# Reading a nanobody's interface with Mediator subunit 31

The target is Mediator of RNA polymerase II transcription subunit 31, from the fungal group leotiomyceta.

Target sequence: MTTTTTPTRFELELEFVSMLASPTYLSYLASTKILQQPQFVAYLDYLQYWTRPPYVQYLVYPVATLHVLELLQREDFRKDILNPQVVSKLAEELLEGSKRRS

The site is mostly helical. It offers nonpolar and aromatic side chains such as Leu12, Phe16, Met19, Tyr25, Ile34, Phe40, Tyr43 and Tyr46, charged ones including Arg9, Glu15 and Asp45, and the amides Gln37 and Gln39.

The binder is a nanobody of 120 residues, numbered sequentially along its chain, with binding loops CDR1, CDR2 and CDR3.

Starting sequence: EVQLVESGGGLVQAGGSLRLSCAASGFTVSDYVMTWYRQAPGKEREWVAAILPDGKTYYADSVKGRFTISRDNSKNTVYLQMNSLKPEDTAVYYCNVLLVLRGYGLADYWGQGTQVTVSS

Here is the predicted structure of the unmutated complex.
């Protein structure tokens, strides 16, 4: 593929919000300094619109995704996921949540 | 190429006003969170204000009611209107964008800053 298209804001934000349900991605975020930056906190607040129709309808894992998005609003959670043990525990909870659908 | 160029700084008397501009290229300012930071000599960089894609604005407590962040999408430029300036507002002011990148998350970019000096 030699041609790329510029993604829209909607497409980029959908991708980012969806990645929040990924423990690997959360570990990446925890490894950076961005979790404590006020611009990131403001961005998370702005992203709360994904909780409402029609936006919530595009989420593949809405319960897990919105749960993590809500937790990230909390300063104590943003500090807690700097600890790899906390991220591992969250990963187990998200995996168990996806298995319960049967 | 992402570029942020701040302008509008200068020397002003306490109680005065200044408007800072941040001209952006390489991205659309209304698609991302745009932020003003400042750094006084010997201090850590301090967040000042942010404007989000939906137009919602946020301010540090120290500047609420005195500073207003805005943007002009036709000029791809973000502004910081600073009123009732105090000597404590003396700092280099930086424009910042938080870009959303495919696959690997977020990256922030900074301008080179513009000096604001408030004399008593």
């Amino acid at each position: 593929m030699t041609t790329t298209t510029t993604p829209t804001r909607f497409e980029l934000e959908l991708e980012f919000v969806s990645m929040l349900a990924s423990p690997t991605y959360l570990s990446y975020l925890a490894s950076t300094k961005i979790l404590q930056q006020p611009q990131f906190v403001a961005y998370l607040d702005y992203l709360q619109y994904w909780t409402r129709p029609p936006y919530v309808q595009y989420l593949v894992y809405p319960v897990a995704t919105l749960h993590v998005l809500e937790l990230l609003q909390r300063e104590d959670f943003r500090k807690d996921i700097l600890n790899p043990q906390v991220v591992s525990k969250l990963a187990e909870e998200l995996l168990e949540g996806s298995k319960r659908r049967s | 190429e992402v570029q942020l160029v701040e302008s509008g700084g200068g020397l002003v008397q306490a109680g005065g006003s200044l408007r800072l501009s941040c001209a952006a290229s390489g991205f659309t300012v209304s698609d991302y969170v745009m932020t003003w930071y400042r750094q006084a000599p010997g201090k850590e960089r301090e967040w000042v204000a942010a404007i989000l894609p939906d137009g919602k604005t946020y301010y540090a407590d120290s500047v609420k009611g005195r500073f207003t962040i805005s943007r002009d999408n036709s000029k791809n430029t973000v502004y910081l209107q600073m009123n009732s300036l105090k000597p404590e507002d003396t700092a280099v002011y930086y424009c910042n964008v938080l870009l959303v990148l495919r696959g690997y998350g977020l990256a922030d970019y900074w301008g080179q800053g513009t000096q604001v000096t408030v004399s008593s």

Each step mutates the template, meaning the best binder so far, and is judged against it. All structures and outcomes here are computed, and none is a laboratory measurement.

## Step 1

Is binding preserved, improved or reduced following Leu52Glu and Gly103Ala?

Prediction: Greatly reduced, so the template stays.

In the template, CDR2's Leu52 rests against target Ala42, Tyr43 and Tyr46, while the backbone of CDR3's Gly103 hydrogen-bonds to target Glu15. The variant has no reliable pose. A carboxylate near target Asp45 could be repelled, though either mutation might be responsible.

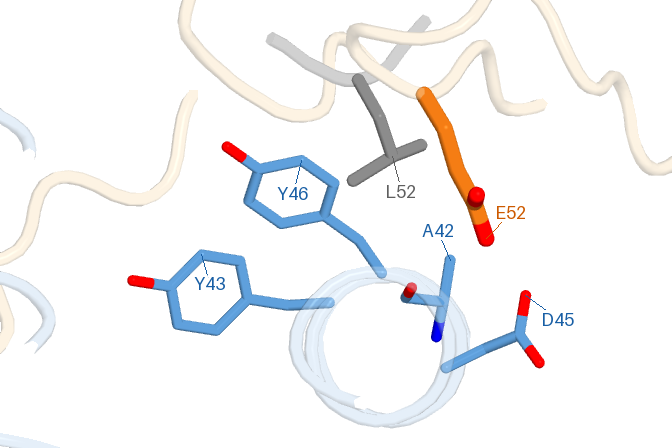
Leu52Glu near target Ala42, Tyr43, Asp45 and Tyr46, with the old side chain gray, the new one orange and target residues blue. Dashes in these pictures mark polar contacts in a single prediction; the text follows the consensus of the predictions, so the two can differ.

## Step 2

Do Val33Ile and Leu98Met make the binder hold the target better?

Prediction: No, it binds worse, and neither is kept.

CDR1's Val33 and CDR3's Leu98 both touch target Tyr43. Ile33 keeps that contact and adds target Gln39, while Met98 shifts to target Ile34 and Phe40. Binder Tyr104 gains target Met19 and Tyr25, but binder Lys56 loses its salt bridge to target Asp45, which may outweigh the new packing.

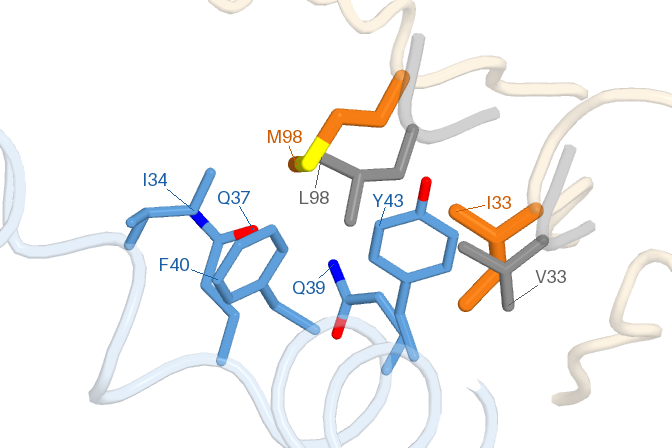
Leu98Met and Val33Ile beside target Ile34, Gln39, Phe40 and Tyr43.

## Step 3

Would the Tyr58Lys, Leu98Phe variant bind more weakly than the template, or more strongly?

Prediction: Far more weakly, most likely. We keep the template.

CDR2's Tyr58 lies against target Ala42 and hydrogen-bonds to target Asp45. Lysine could pair with that acid, whereas a rigid ring at 98 might crowd the surface near target Tyr43. With no dependable pose, we cannot check either idea.

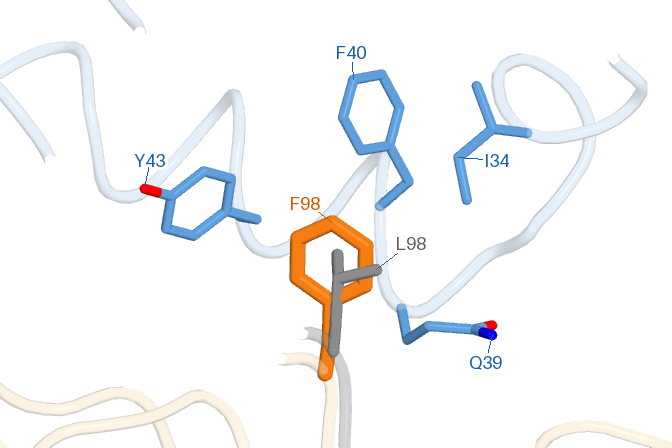
Leu98Phe near target Ile34, Gln39, Phe40 and Tyr43.

## Step 4

With Ser30Gln and Asp31Tyr, would the binder lose grip on the target?

Prediction: Yes, its grip would loosen sharply, and both are dropped.

These CDR1 positions meet target Arg9, Ser30 through a backbone hydrogen bond and Asp31 through packing. The variant finds no convincing placement. Replacing an acid beside arginine with a bulky, neutral ring plausibly sacrifices electrostatic attraction.

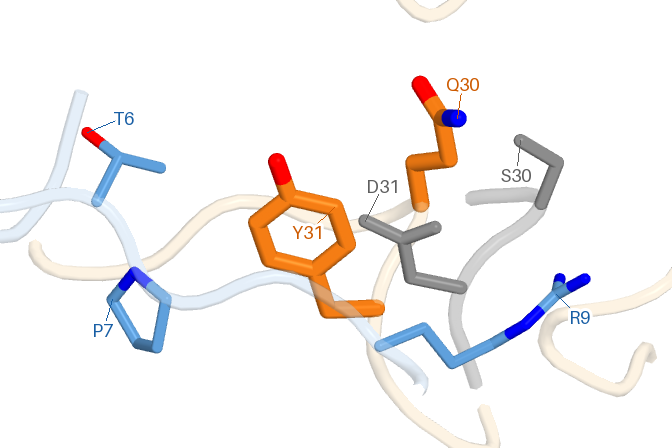
Asp31Tyr and Ser30Gln near target Thr6, Pro7 and Arg9.

## Step 5

Do Ser30Gln and Asn96Ser leave the target bound more firmly?

Prediction: No, about as firmly, so the template is unchanged.

Gln30 preserves the backbone bond to target Arg9. CDR3's Asn96 only grazes target Gln39, and serine makes no lasting contact. Packing around that glutamine rearranges, and binder Lys56 loses its salt bridge, so that loss need not be costly. Tolerance of Gln30 here points to Asp31Tyr as the trouble in step 4.

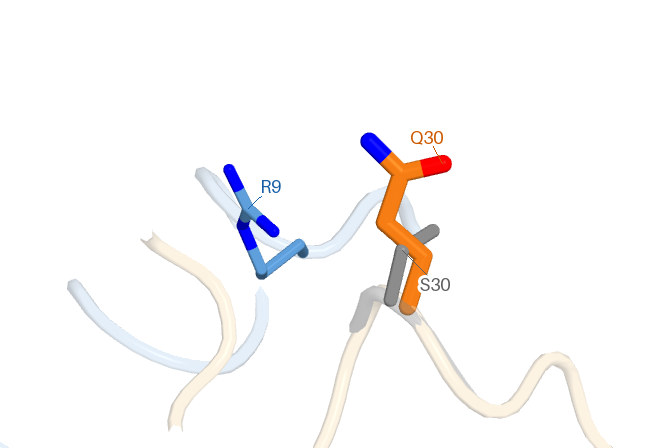
Ser30Gln beside target Arg9.

## Step 6

Do Ser30Lys and Arg102Gly reduce binding?

Prediction: Yes, they reduce it, and neither is retained.

CDR3's Arg102 lies along target Pro7, Leu12 and Glu15, forming a salt bridge with the last. Glycine can supply neither the packing nor the charge, and Lys30 brings a positive charge toward target Arg9. Both are plausible costs, but the variant's pose is too uncertain to tell.

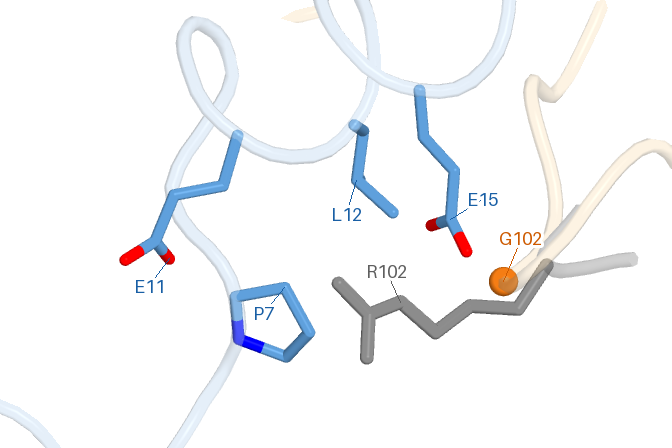
Arg102Gly near target Pro7, Glu11, Leu12 and Glu15.

## Step 7

Is binding preserved, improved or reduced after Thr35Leu and Asp108Ser?

Prediction: Severely reduced. The template stands.

CDR1's Thr35 sits against target Gln39, which CDR3's Asp108 just brushes. A larger, nonpolar leucine may suit this amide poorly, but no trustworthy pose emerges to separate the mutations.

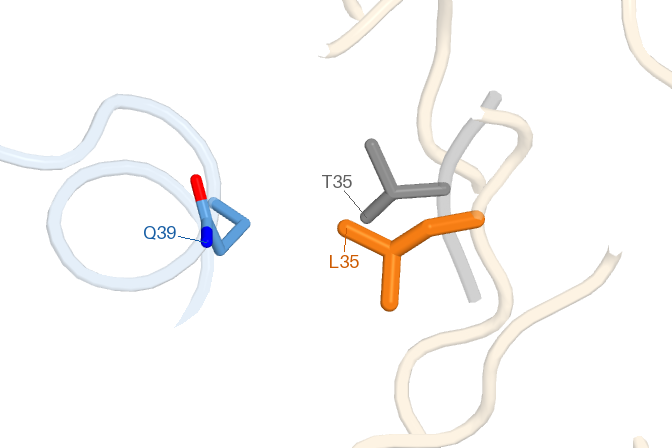
Thr35Leu beside target Gln39.

## Step 8

Do Tyr58Lys and Gly103Ala make the binder hold the target better?

Prediction: Yes, binding goes up, and this becomes the template.

Lys58 still touches target Ala42 and replaces tyrosine's hydrogen bond to target Asp45 with a salt bridge. Ala103 keeps the backbone bond to target Glu15, and neighboring binder Tyr104 settles against target Phe16 and Met19. Charge pairing and a less flexible loop may both help.

Each mutation has appeared before with another partner, so suspicion for steps 1 and 3 now falls on Leu52Glu and Leu98Phe.

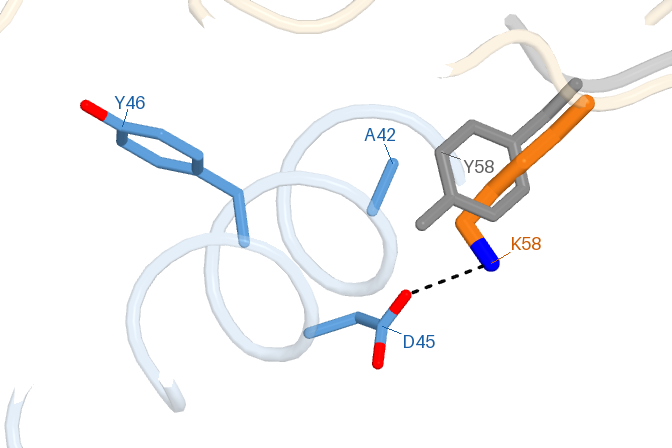
Tyr58Lys beside target Ala42, Asp45 and Tyr46.

## Step 9

Would the Arg102Trp, Asp108Ser variant bind more weakly or more strongly?

Prediction: More weakly, most likely, so it is set aside.

Trp102 spreads over target Pro7, Glu11 and Leu12 but cannot replace arginine's salt bridge to target Glu15. In the current template, Asp108 hydrogen-bonds to target Gln39, which serine scarcely reaches. The added packing apparently fails to repay those polar losses.

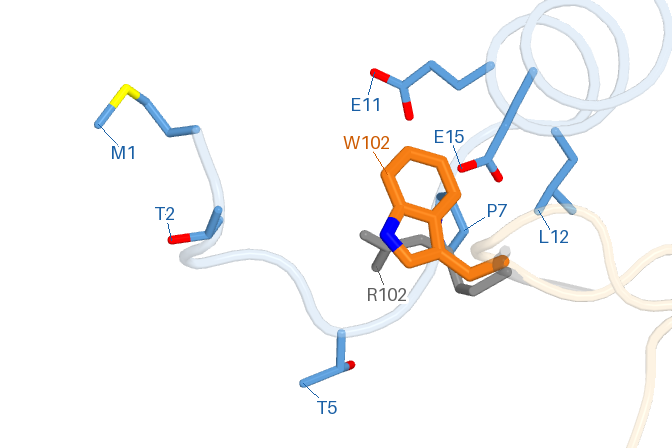
Arg102Trp among target Pro7, Glu11, Leu12 and Glu15.

## Step 10

With Lys58Ala and Tyr104Met, would the binder lose grip?

Prediction: Yes, its grip would loosen greatly. Neither goes forward.

Alanine gives up the salt bridge to target Asp45. Tyr104 packs against target Phe16, Met19 and Tyr25 and makes a backbone hydrogen bond to Tyr25, whereas methionine only skims target Tyr25 and Tyr28. Binder Ala103 also loses its bond to target Glu15. Attachments in both CDR2 and CDR3 are disturbed, so blame cannot be divided.

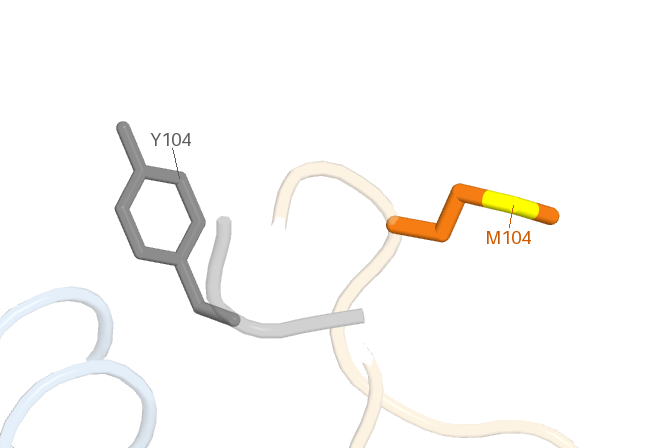
Tyr104Met with the old binder laid onto the new pose, where no target residue is close enough to be drawn.

## Step 11

Do Leu98Ser and Asp108Glu leave the target bound more firmly?

Prediction: No, much less firmly, and both are discarded.

Leu98 now nestles against target Gln39 and Phe40, and the small, polar serine abandons that packing. Glu108 preserves the hydrogen bond to target Gln39, making position 98 the likelier cause. New hydrogen bonds appear elsewhere, but CDR3 loses contacts with target Leu12, Glu15 and Phe16.

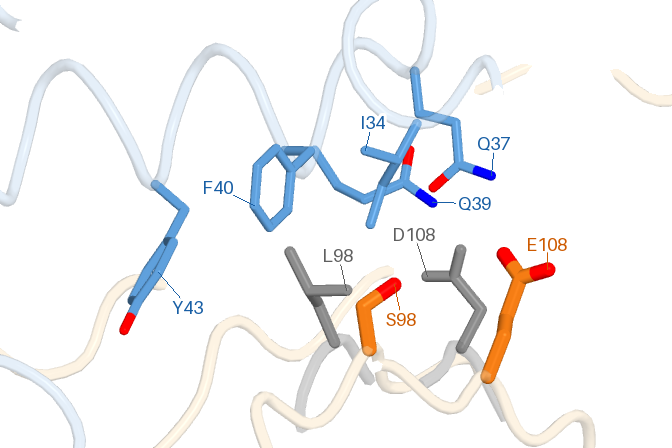
Leu98Ser and Asp108Glu near target Ile34, Gln37, Gln39 and Phe40.

## Step 12

Do Val100Ile and Tyr104Phe reduce binding?

Prediction: Yes, they reduce it, so we keep the template.

CDR3's Val100 touches target Leu12 and Tyr43; isoleucine retains only Tyr43. Phe104 keeps its backbone bond to target Tyr25 but trades target Phe16 for Glu15, and binder Ala103 loses its bond to that glutamate. Even conservative mutations seem able to unseat this loop.

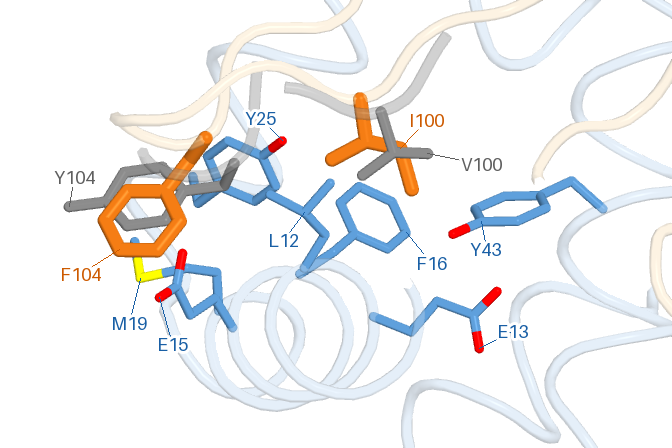
Tyr104Phe and Val100Ile among target Leu12, Glu15, Phe16, Met19, Tyr25 and Tyr43.

## Step 13

Is binding preserved, improved or reduced following Asn96Arg and Leu98Phe?

Prediction: Greatly reduced, and neither is adopted.

Arg96 reaches past asparagine's faint contact with target Gln39 to hydrogen-bond to target Gln37. Phe98 leaves target Gln39 and Phe40 for Ile34 and Gln37. Other CDR3 packing on target Leu12 and Phe16 disappears. Together with step 3, this suggests a ring fits position 98 poorly.

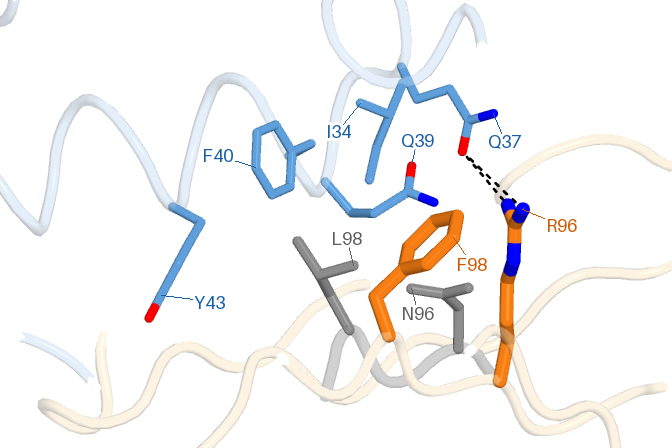
Leu98Phe and Asn96Arg near target Ile34, Gln37, Gln39 and Phe40.

## Step 14

Do Asn96His and Asp108Tyr make the binder hold the target better?

Prediction: No, it binds far worse. The template stays.

His96 presses more closely on target Gln39, while Tyr108 exchanges aspartate's hydrogen bond to that residue for packing on target Ile34. Binder Val33 and Leu98 both lose target Gln39, suggesting that the new rings crowd out existing partners.

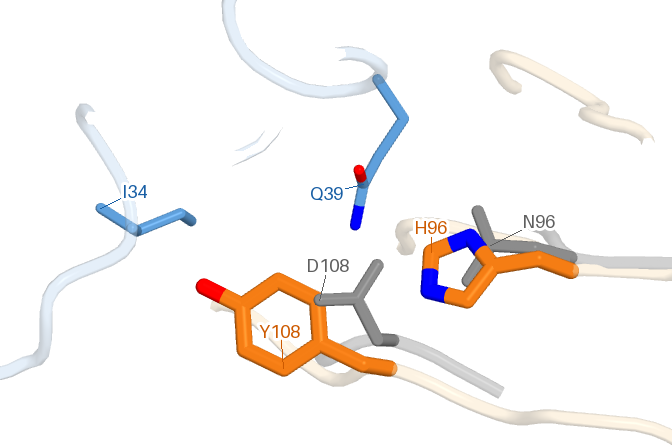
Asp108Tyr and Asn96His beside target Ile34 and Gln39.

## Step 15

Would the Val33His, Leu52Phe variant bind more weakly or more strongly?

Prediction: Much more weakly, most likely, so both are dropped.

Val33 fits against target Gln39 and Tyr43, and Leu52 against target Ala42 and Tyr46. Rings may be too bulky for this closely packed helix face, although without a credible pose that remains a guess.

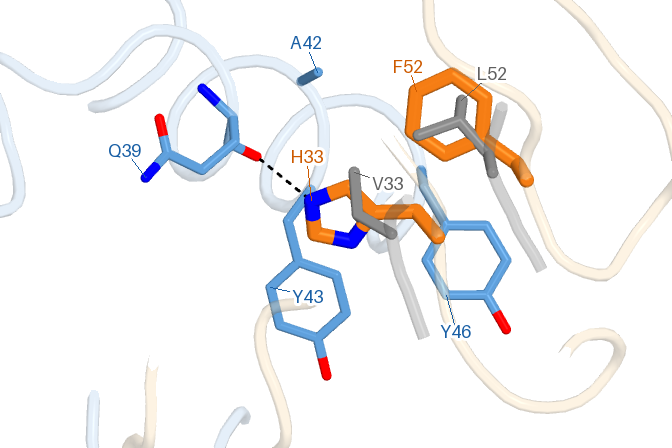
Leu52Phe and Val33His near target Gln39, Ala42, Tyr43 and Tyr46.

## Step 16

With Asp31Trp and Leu98Thr, would the binder lose grip?

Prediction: Yes, its grip would loosen, and the template is retained.

Trp31 extends aspartate's contact with target Arg9 to Thr8 and Leu12, but lacks its complementary charge. The shorter Thr98 keeps target Phe40 and loses Gln39. Binder Pro53, Val100 and Ala103 also shed contacts, so the ring's extra coverage may come at its neighbors' expense.

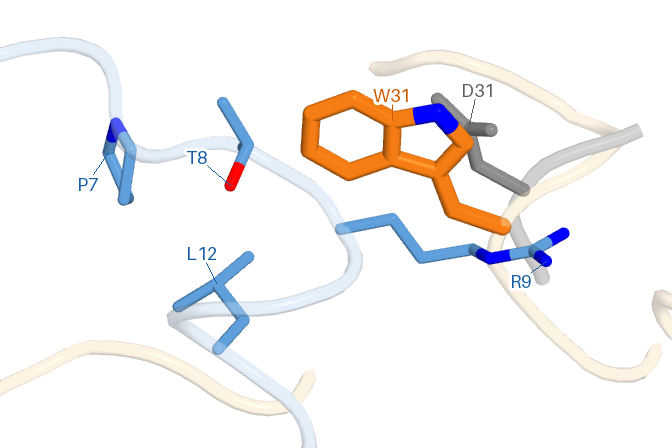
Asp31Trp among target Pro7, Thr8, Arg9 and Leu12.

## Step 17

Do Asn96Gln and Asp108Phe leave the target bound more firmly?

Prediction: No, less firmly. Neither is carried forward.

Gln96 turns a glancing contact with target Gln39 into packing and a hydrogen bond. Phe108 gives up aspartate's hydrogen bond but packs on target Ile34 and Gln39. These richer contacts do not explain the decline, though it echoes the aromatic mutation at 108 in step 14.

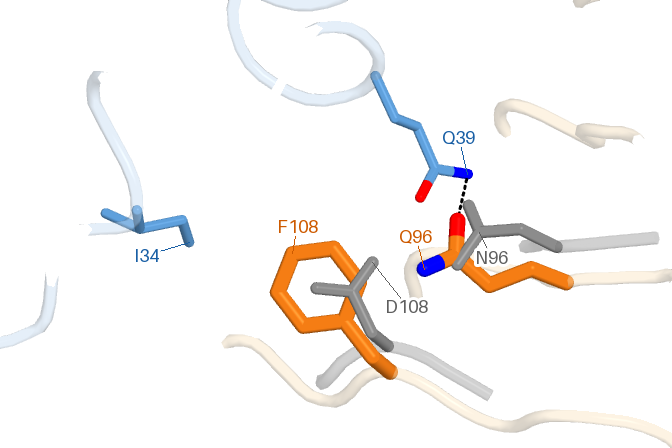
Asp108Phe and Asn96Gln beside target Ile34 and Gln39.

## Step 18

Do Leu52Gln and Gly105Arg reduce binding?

Prediction: No, they increase it, and both enter the template.

Gln52 keeps leucine's packing on target Ala42 and Tyr46 while adding hydrogen bonds to target Asp45 and the Ala42 backbone. Unlike the glutamate of step 1, its neutral amide can donate a hydrogen bond to the acid. The gain comes even though binder Arg102 loses its salt bridge. CDR3's position 105 has no lasting target contact before or after, so Gln52 is the easier explanation, though an indirect contribution from Arg105 remains possible.

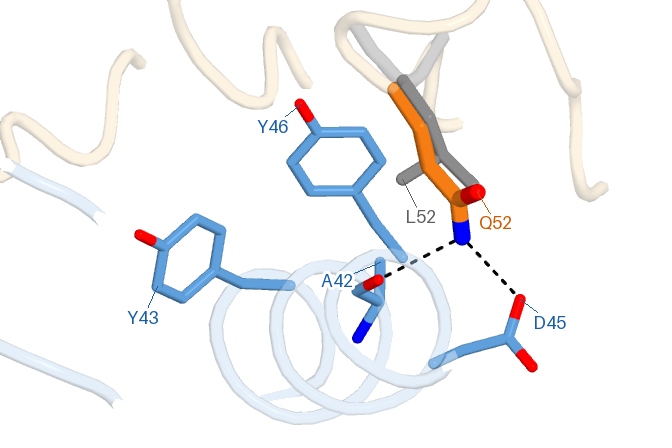
Leu52Gln beside target Ala42, Tyr43, Asp45 and Tyr46.

## Step 19

Is binding preserved, improved or reduced following Tyr104Gly and Asp108Asn?

Prediction: Improved, and both join the template.

Gly104 surrenders the ring's packing on target Phe16, Met19 and Tyr25 yet keeps the backbone bond to Tyr25, and binder Val100 now reaches target Phe16. Asn108 hydrogen-bonds to target Gln37 as well as Gln39, plausibly because an amide can both donate and accept. Binder Gln52 loses its bond to the target Ala42 backbone. The ring at 104 is evidently dispensable in this setting, though we cannot say which mutation brings the gain.

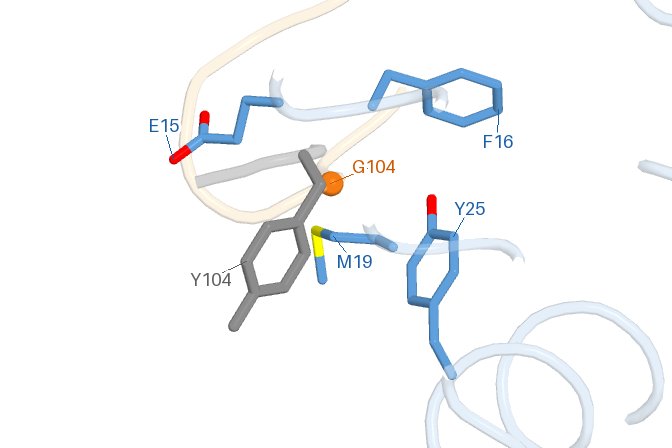
Tyr104Gly near target Glu15, Phe16, Met19 and Tyr25.

## What this target wants

The best design overall carries Leu52Gln, Tyr58Lys, Gly103Ala, Tyr104Gly, Gly105Arg and Asp108Asn. It is predicted to bind far better than the starting nanobody, with a confidently modelled interface.

Final sequence: EVQLVESGGGLVQAGGSLRLSCAASGFTVSDYVMTWYRQAPGKEREWVAAIQPDGKTKYADSVKGRFTISRDNSKNTVYLQMNSLKPEDTAVYYCNVLLVLRAGRLANYWGQGTQVTVSS

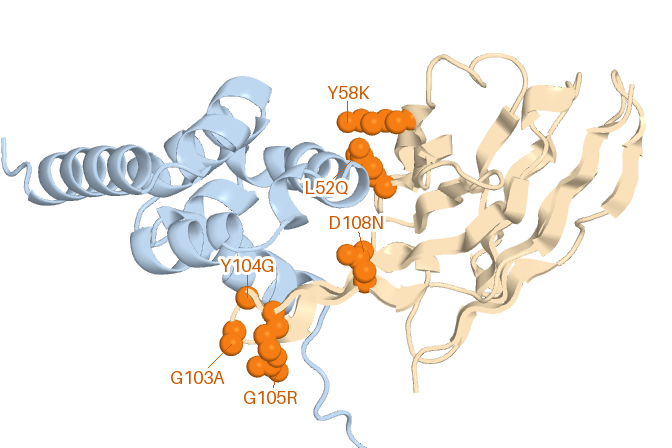
The whole final complex, with the target pale blue, the binder pale orange and side chains that differ from the start as orange spheres.

The predictions favor matching the target's charges. In the final model, binder Asp31 pairs with target Arg9, and binder Arg102 again pairs with target Glu15. Target Asp45 takes salt bridges from binder Lys56 and Lys58 and a hydrogen bond from binder Gln52. Around target Gln37 and Gln39, they favor hydrogen-bonding partners, supplied by binder Asn108 and, for Gln39, framework Tyr37.

For packing, they favor modest aliphatic side chains: binder Val33, Leu98, Val100 and Leu106 cover the surface around target Phe16, Phe40 and Tyr43. Small residues suffice at binder positions 103 and 104, whose backbones bond to target Glu15 and Tyr25.

Although the mutations come in pairs, the predictions collectively argue against an acid at binder position 52, removing the positive charge at 58 or 102, shrinking Leu98, and introducing rings at 31, 33, 52, 96, 98, 102 or 108. They favor complementary charge and well-placed hydrogen bonds over added bulk.